# Antibody variants against a bacterial guanylate cyclase domain-containing protein

Target, a bacterial guanylate cyclase domain-containing protein: MTSMNEDIAKNIVFDKLLGENSIPVRLRTKSSFSMGEIKILYHALDFLIDFYQEKTEIPKKLALVFVDVYGAFSFREGMYDKKMLNELEDIGIELQDKATQLLS

Starting antibody Fv, numbered sequentially along each chain: VH: QVQLVQSGAEVKKPGASVKVSCKASGYTFTDAEIHWVRQAPGQGLEWVGWINAEEGFAVYAQKFRGRVTMTRDTSISTAYMELSRLRSDDTAVYYCARVLHLGIPSSWYLDPWGRGTLVTVSS VL: QAVLTQPPSVSGAPGQRVTISCTGSSSIFGRRRYVHWYQQLPGTAPKLLIYENNQRPSGVPDRFSGSKSGTSASLAITGLQAEDEADYYCQSLGGGHLAYVFGGGTQLTVL

Backbone model:
Amino acid sequence: MTSMNEDIAKNIVFDKLLGENSIPVRLRTKSSFSMGEIKILYHALDFLIDFYQEKTEIPKKLALVFVDVYGAFSFREGMYDKKMLNELEDIGIELQDKATQLLS
Amino acid sequence: QVQLVQSGAEVKKPGASVKVSCKASGYTFTDAEIHWVRQAPGQGLEWVGWINAEEGFAVYAQKFRGRVTMTRDTSISTAYMELSRLRSDDTAVYYCARVLHLGIPSSWYLDPWGRGTLVTVSS
Amino acid sequence: QAVLTQPPSVSGAPGQRVTISCTGSSSIFGRRRYVHWYQQLPGTAPKLLIYENNQRPSGVPDRFSGSKSGTSASLAITGLQAEDEADYYCQSLGGGHLAYVFGGGTQLTVL
Repeated sequence: MTSMNEDIAKNIVFDKLLGENSIPVRLRTKSSFSMGEIKILYHALDFLIDFYQEKTEIPKKLALVFVDVYGAFSFREGMYDKKMLNELEDIGIELQDKATQLLS
Repeated sequence: QVQLVQSGAEVKKPGASVKVSCKASGYTFTDAEIHWVRQAPGQGLEWVGWINAEEGFAVYAQKFRGRVTMTRDTSISTAYMELSRLRSDDTAVYYCARVLHLGIPSSWYLDPWGRGTLVTVSS
Repeated sequence: QAVLTQPPSVSGAPGQRVTISCTGSSSIFGRRRYVHWYQQLPGTAPKLLIYENNQRPSGVPDRFSGSKSGTSASLAITGLQAEDEADYYCQSLGGGHLAYVFGGGTQLTVL
């Protein structure tokens, strides 16, 4: 049984968005990933938004995740089909919105 | 054939809890999420939440946060929904439904549905 | 908060065409969301009828069709039959990508 807490949520965010096995890297190398990972990432971010709601500080590593998150999901025409490119752009927009909420 | 088999009807008093099960077969359980949707008598469909079968994380509709817990047991391909502090307006049929992780998330849909579990809450 | 609005009821005679609308309250519904339709026959669980705006699963007759334009989606039923008397729900993904949203449902009566 897995329950969300701050440490688990942060590790999900770091694993999915930073480093060599992150979703952005896998998208660029066309390595496989499950789109279910995106929904789990959103869940972790929503948890952290609530967790930090009344706090004035966040870990620097968590803030680092969002420096180029929109660009991480933006791709040139031809890399993926149009339906997929639109979905990836939508993901980038949603992640940027969650970052704004987290850092507000 | 893909099937979701739900546990039988329950009668509960206000303040009690209920746990409904949903056993999946005919597909790889960890390739999907299980959604729970309820329907009060004469009313429409109301989304309760979902659980990711592989990782076990769950998301709940805001209305049910604090009262609902969704779990699963991958060894028997079964999802559970537990609703606590029951009220008479929780009387409803509770459906489980599968969302297969196929294609892009914005295109995902509920297929198939279980037959539903009637939960009656009365004094 | 995203809301999907359906008429509470529609009716038609056998052989006629009826349409059921599903209108989203958010501009995201118009550009970034697929609409799915479910049929619920009396006393039964909902069943997938139309997915991804206009796709029919195997076994669904071609007299059922779906469309989406802007913030509005439509289910059309032609050659209306008595067994089409049911409740119909539209459904889409919410703005945050985590919640599902159902329309309020439309009761179809075949006269």

All structures and outcomes here came from computational predictions of the interface, not from measurements.

## Design 1

The starting template received histidine in place of light Leu98, a CDR-L3 residue that lay against target Lys39, Tyr42 and His43. With this change, predicted affinity fell sharply. No reliable pose emerged, but the polar ring probably made a poor substitute for a hydrophobic side chain.

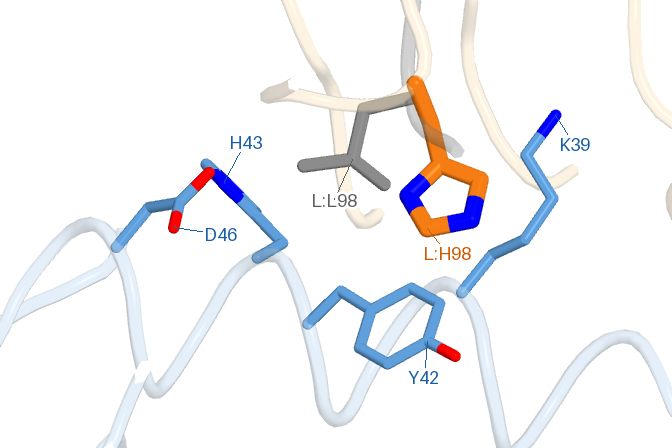
Histidine (orange) in place of light Leu98 (gray), laid onto the template's pose, with target Lys39, Tyr42, His43 and Asp46 (blue). Throughout, dashed lines are the polar contacts of just the one model drawn; the text goes by what most predictions agree on, which may be fewer bonds.

## Design 2

Phenylalanine in place of light Leu98, at the same patch, greatly weakened predicted binding. Again the complex could not be modelled with confidence. Since phenylalanine is hydrophobic too, leucine's size and shape probably mattered.

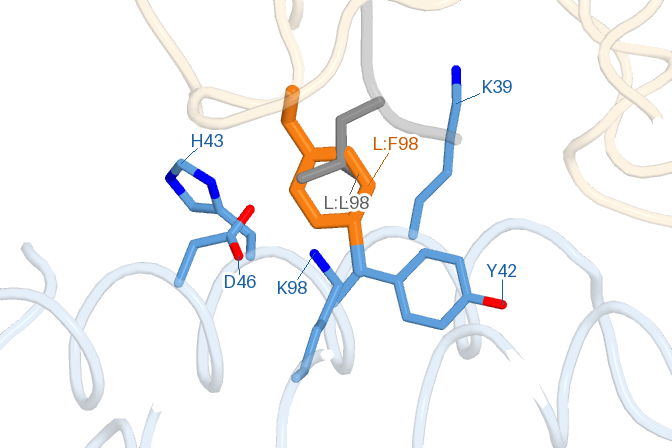
Phenylalanine in place of light Leu98, with target Lys39, Tyr42, His43, Asp46 and Lys98.

## Design 3

Aspartate went in place of both heavy Glu33 and light Arg32, which had formed salt bridges with target Lys39 and Asp90, respectively. The pair appeared highly detrimental to predicted binding and gave no dependable pose. Charge repulsion near target Asp90 was a plausible cause, though neither change was isolated.

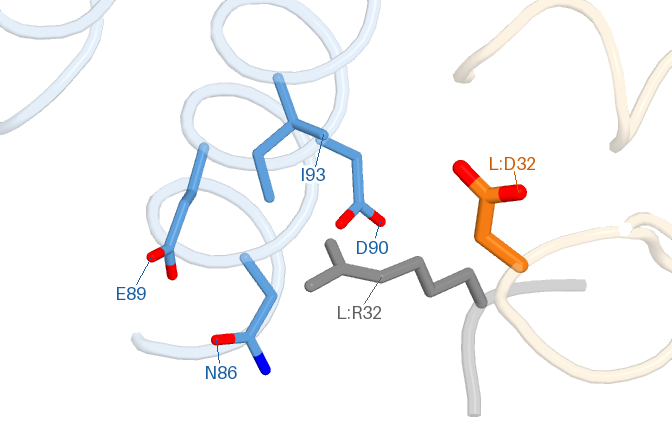
Aspartate in place of light Arg32, with target Asn86, Glu89, Asp90 and Ile93.

## Design 4

This design had alanine in place of heavy Ser107, a CDR-H3 residue that only grazed target Lys83. It gained predicted affinity and became the template. Alanine made no consistent contact, but heavy Ser106 gained a backbone hydrogen bond to target Glu87, and light Arg32 met target Asn86. The benefit may have come indirectly, through loop shape.

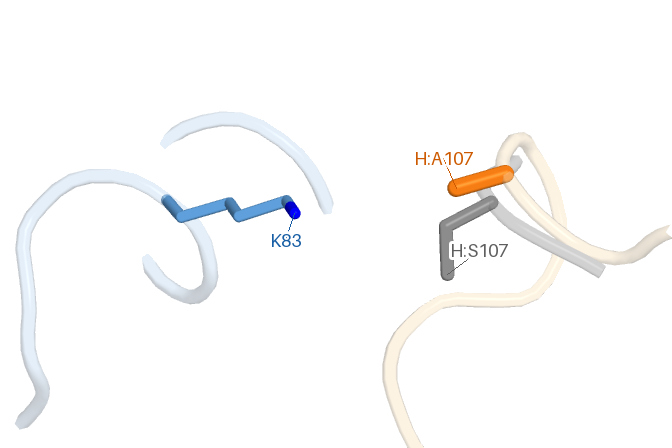
Alanine in place of heavy Ser107, with target Lys83.

## Design 5

Asparagine went in place of heavy Pro105, which had rested on target Met35 and Glu87. Owing to this change, the modelled interaction was reinforced, and the design became the template.

Asparagine lay against target Lys83, while heavy Ile104 left that lysine for target Phe33 and Met35. Removing proline's constraint may have let the isoleucine reach more hydrophobic partners, outweighing the backbone hydrogen bonds lost at heavy Ala58 and Ser106.

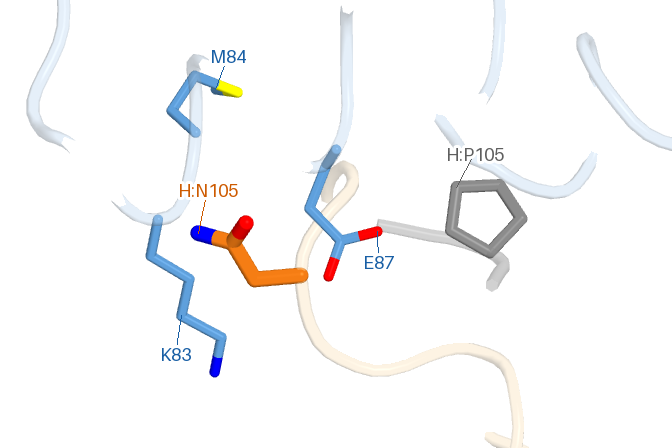
Asparagine in place of heavy Pro105, the old binder laid onto the new pose, with target Lys83, Met84 and Glu87.

## Design 6

Tryptophan in place of heavy His101 accompanied isoleucine in place of light Arg33. The histidine had touched target Gly36; the arginine had touched target Asn86 and formed a salt bridge with Asp90. The predicted verdict on affinity was down, so the template stayed. Tryptophan still touched only target Gly36, and isoleucine found no steady partner, so the added bulk apparently did not make up for the lost contacts.

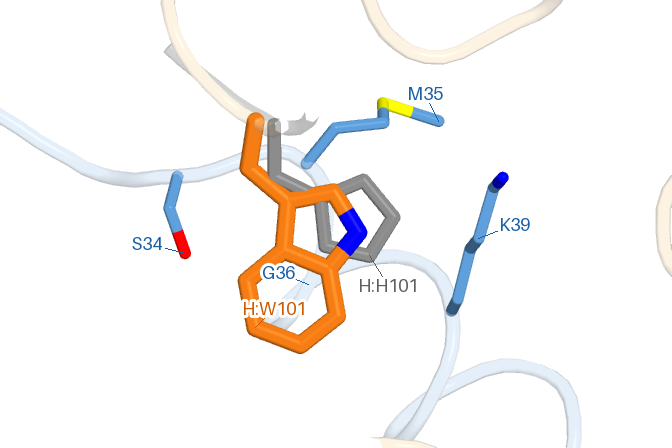
Tryptophan in place of heavy His101, with target Ser34, Met35, Gly36 and Lys39.

## Design 7

The binder was modified through glutamine in place of heavy Ala58, in CDR-H2 at the edge of target His43, and its predicted affinity fell. Glutamine reached target Met1, while light Arg33 lost target Asn86 and its salt bridge with Asp90. The longer side chain may have shifted the binder's seating.

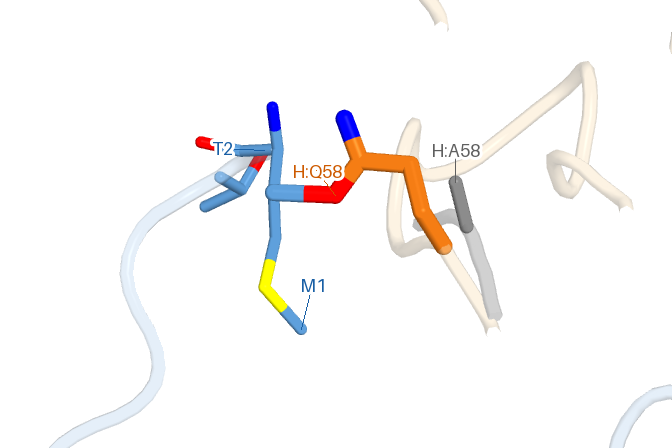
Glutamine in place of heavy Ala58, with target Met1 and Thr2.

## Design 8

Asparagine in place of heavy Trp108, which had covered target Met35 and Lys39 from CDR-H3, weakened predicted binding. Asparagine formed a hydrogen bond to that lysine, and the light chain gained polar contacts, but these apparently could not replace the ring's broad packing surface.

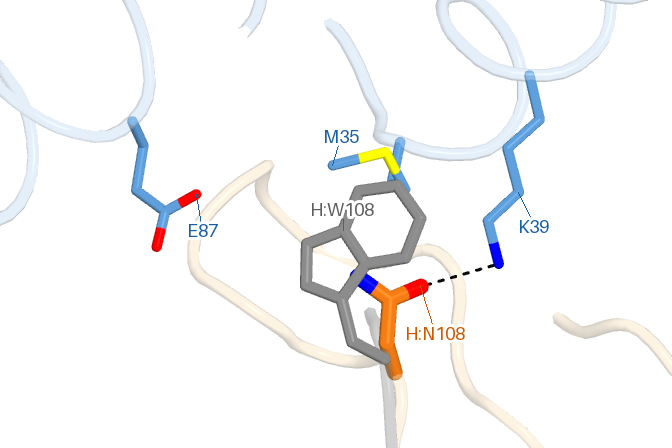
Asparagine in place of heavy Trp108, with target Met35, Lys39 and Glu87.

## Design 9

Tryptophan went in place of light Glu52, the CDR-L2 salt-bridge partner of target Lys83. The change appeared severely detrimental to predicted binding. With no trustworthy pose, the lost charge and the added bulk both remained possible causes.

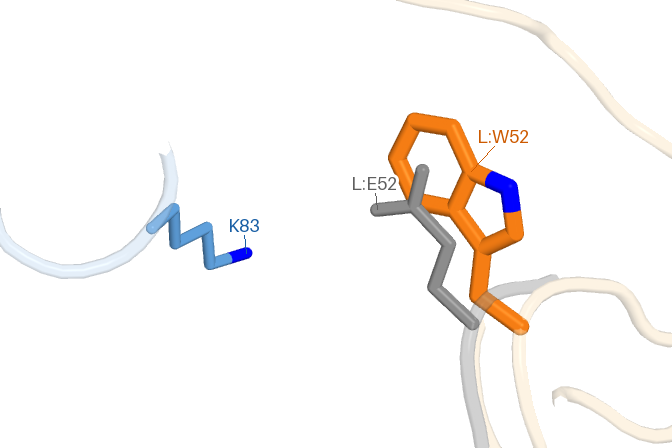
Tryptophan in place of light Glu52, with target Lys83.

## Design 10

This design combined proline in place of heavy Trp50, which had pressed on target Lys39, with phenylalanine in place of light Arg33, the partner of target Asn86 and Asp90. It lost a great deal of predicted affinity, and its pose was uncertain. Proline may have removed packing and distorted its strand, but the two effects could not be separated.

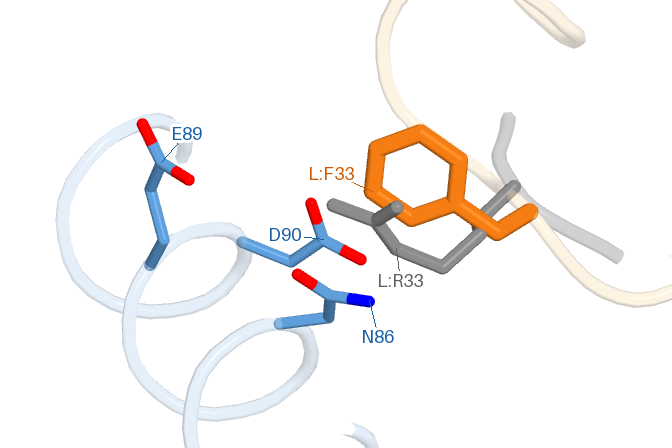
Phenylalanine in place of light Arg33, with target Asn86, Glu89 and Asp90.

## Design 11

With alanine in place of heavy Glu55, a CDR-H2 residue that brushed target Ile40, the modelled binding strength was essentially undisturbed, and the template stayed. Alanine only skimmed target Thr2, suggesting a peripheral side chain. Elsewhere, heavy framework residues Thr69 and Thr71 met target Met1, while light Arg33 lost its salt bridge.

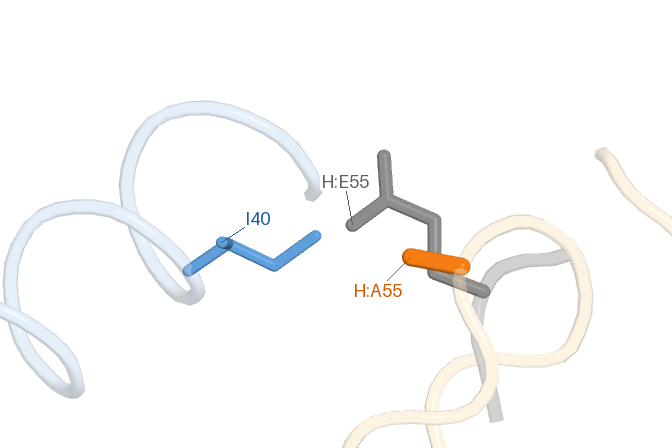
Alanine in place of heavy Glu55, with target Ile40.

## Design 12

Aspartate in place of heavy Glu33 came with threonine in place of heavy Val59. The glutamate had both lain along target Lys39 and paired with its charge; the valine had rested on target His43. Checked against the template, predicted affinity was down. Aspartate kept the salt bridge without the packing, and threonine scarcely reached the histidine. Either loss of nonpolar contact could have contributed.

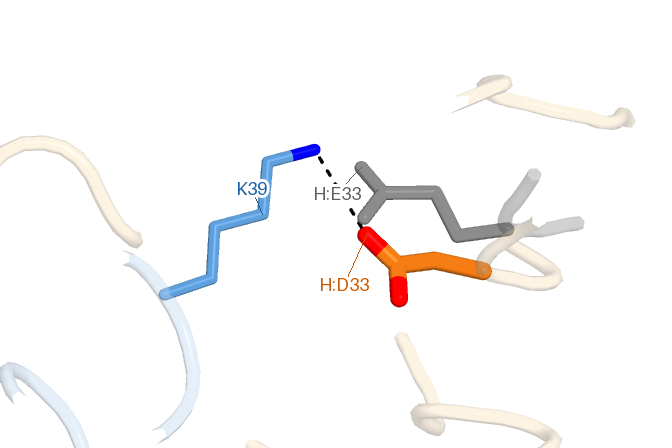
Aspartate in place of heavy Glu33, with target Lys39.

## Design 13

The binder took leucine in place of heavy Trp108, over target Met35 and Lys39, and its predicted affinity fell. Leucine made only glancing contact with both. Together with design 8, this suggested that the position needed a large surface as well as a hydrophobic one.

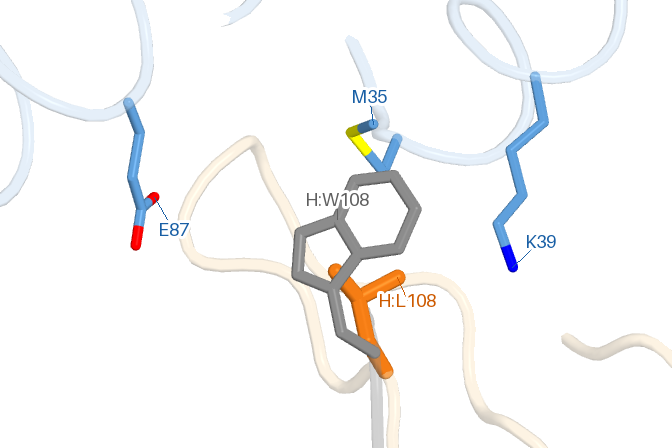
Leucine in place of heavy Trp108, with target Met35, Lys39 and Glu87.

## Design 14

Aspartate went in place of light Glu52, the partner of target Lys83, and tyrosine in place of light His97, which had touched target Tyr42 and Glu94 and hydrogen-bonded to the latter. The changes left predicted binding about the same and were not kept. Aspartate preserved the salt bridge, and tyrosine the packing without the hydrogen bond. Unless opposing effects cancelled, that bond was dispensable.

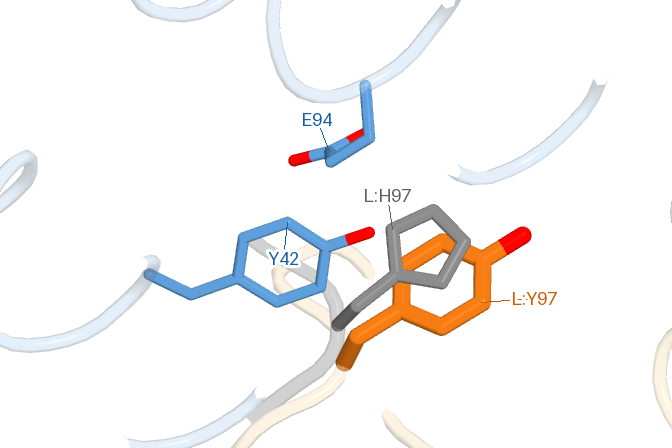
Tyrosine in place of light His97, with target Tyr42 and Glu94.

## Design 15

Tyrosine in place of heavy Asn105, which had leaned on target Lys83, joined threonine in place of light Gly96, which had grazed target Tyr42, Glu94 and Lys98. The pair appeared detrimental to predicted binding.

Tyrosine hydrogen-bonded to target Asp81 and touched Lys83, Met84 and Glu87, while threonine held no steady contact. Heavy Ile104 lost target Met35, however, and light Tyr34 and Tyr100 lost hydrogen bonds to target Glu87 and Lys39. These losses may have outweighed the local gains.

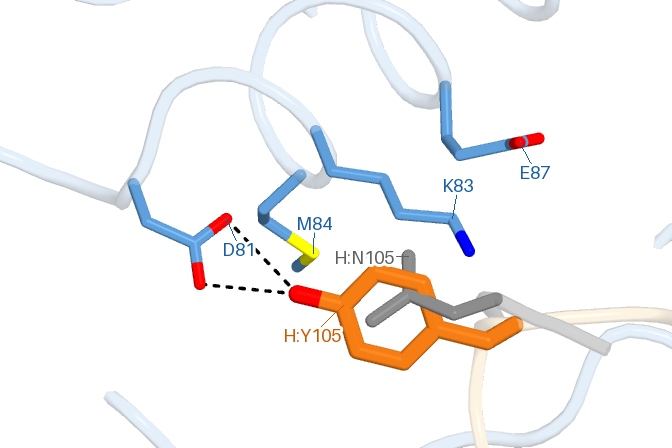
Tyrosine in place of heavy Asn105, with target Asp81, Lys83, Met84 and Glu87.

## Design 16

This design carried leucine in place of heavy His101, beside target Gly36, and isoleucine in place of light His97, against target Tyr42 and Glu94. It gained predicted affinity, and both changes were kept.

Leucine packed against target Met35, Gly36 and Lys39, and its backbone hydrogen-bonded to that of Met35. Isoleucine retained the packing but not the hydrogen bond, and light Arg32 took over the salt bridge to target Asp90 from light Arg33. Leucine's wider contact offered a plausible explanation, although neither change was tested alone.

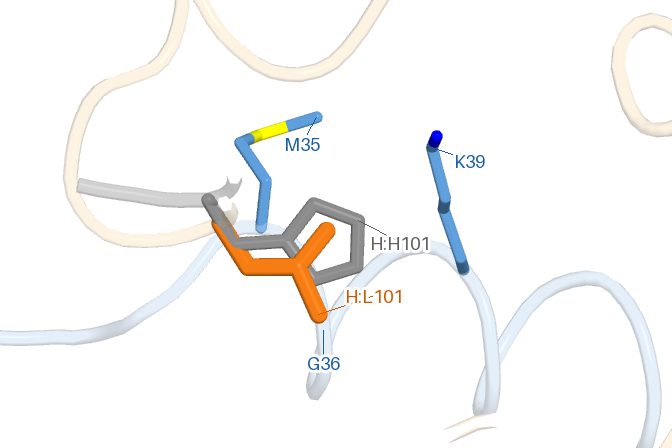
Leucine in place of heavy His101, with target Met35, Gly36 and Lys39.

## What the predictions favored

Design 16 was the best overall, with predicted binding far better than the start's. It carried heavy Leu101, Asn105 and Ala107 and light Ile97.

Final sequence: VH: QVQLVQSGAEVKKPGASVKVSCKASGYTFTDAEIHWVRQAPGQGLEWVGWINAEEGFAVYAQKFRGRVTMTRDTSISTAYMELSRLRSDDTAVYYCARVLLLGINSAWYLDPWGRGTLVTVSS VL: QAVLTQPPSVSGAPGQRVTISCTGSSSIFGRRRYVHWYQQLPGTAPKLLIYENNQRPSGVPDRFSGSKSGTSASLAITGLQAEDEADYYCQSLGGGILAYVFGGGTQLTVL

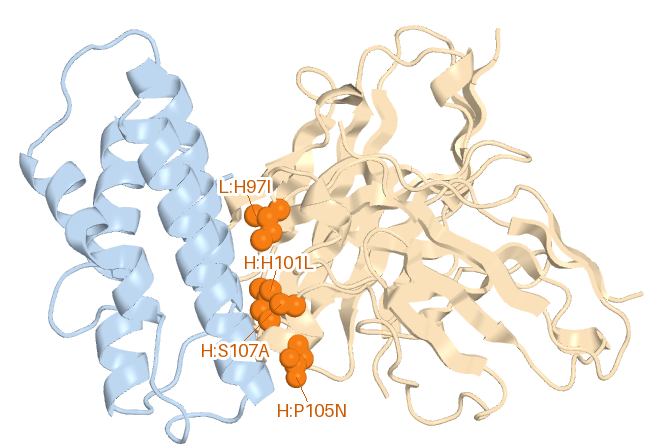
The final complex, with the target pale blue, the binder pale orange and side chains that differ from the start as orange spheres.

The predictions favored nonpolar cover around target Met35 and Lys39, supplied by a large aromatic at heavy 108 and aliphatic side chains at heavy 101 and 104. Asparagine at heavy 105 and alanine at heavy 107 probably helped shape that loop. Heavy Glu33, heavy Trp50 and light Tyr100 surrounded the lysine with charge, packing and a hydrogen bond.

Near target Tyr42 and His43, leucine was preferred at light 98, whereas light 97 seemed to accept varied side chains that kept the packing. Complementary charges were also favored: an acid at light 52 for target Lys83, and arginine at light 32 for target Glu89 and Asp90. Heavy Phe57 covered a hydrophobic patch including target Met4, Ile8, Ile12 and Ile40, but was never varied.

The predictions argued against rings at light 98, smaller residues at heavy 108, tryptophan at light 52 and glutamine at heavy 58. On the weaker evidence of paired changes, they also disfavored shortening heavy Glu33, reversing the charge of light Arg32 and placing proline at heavy 50.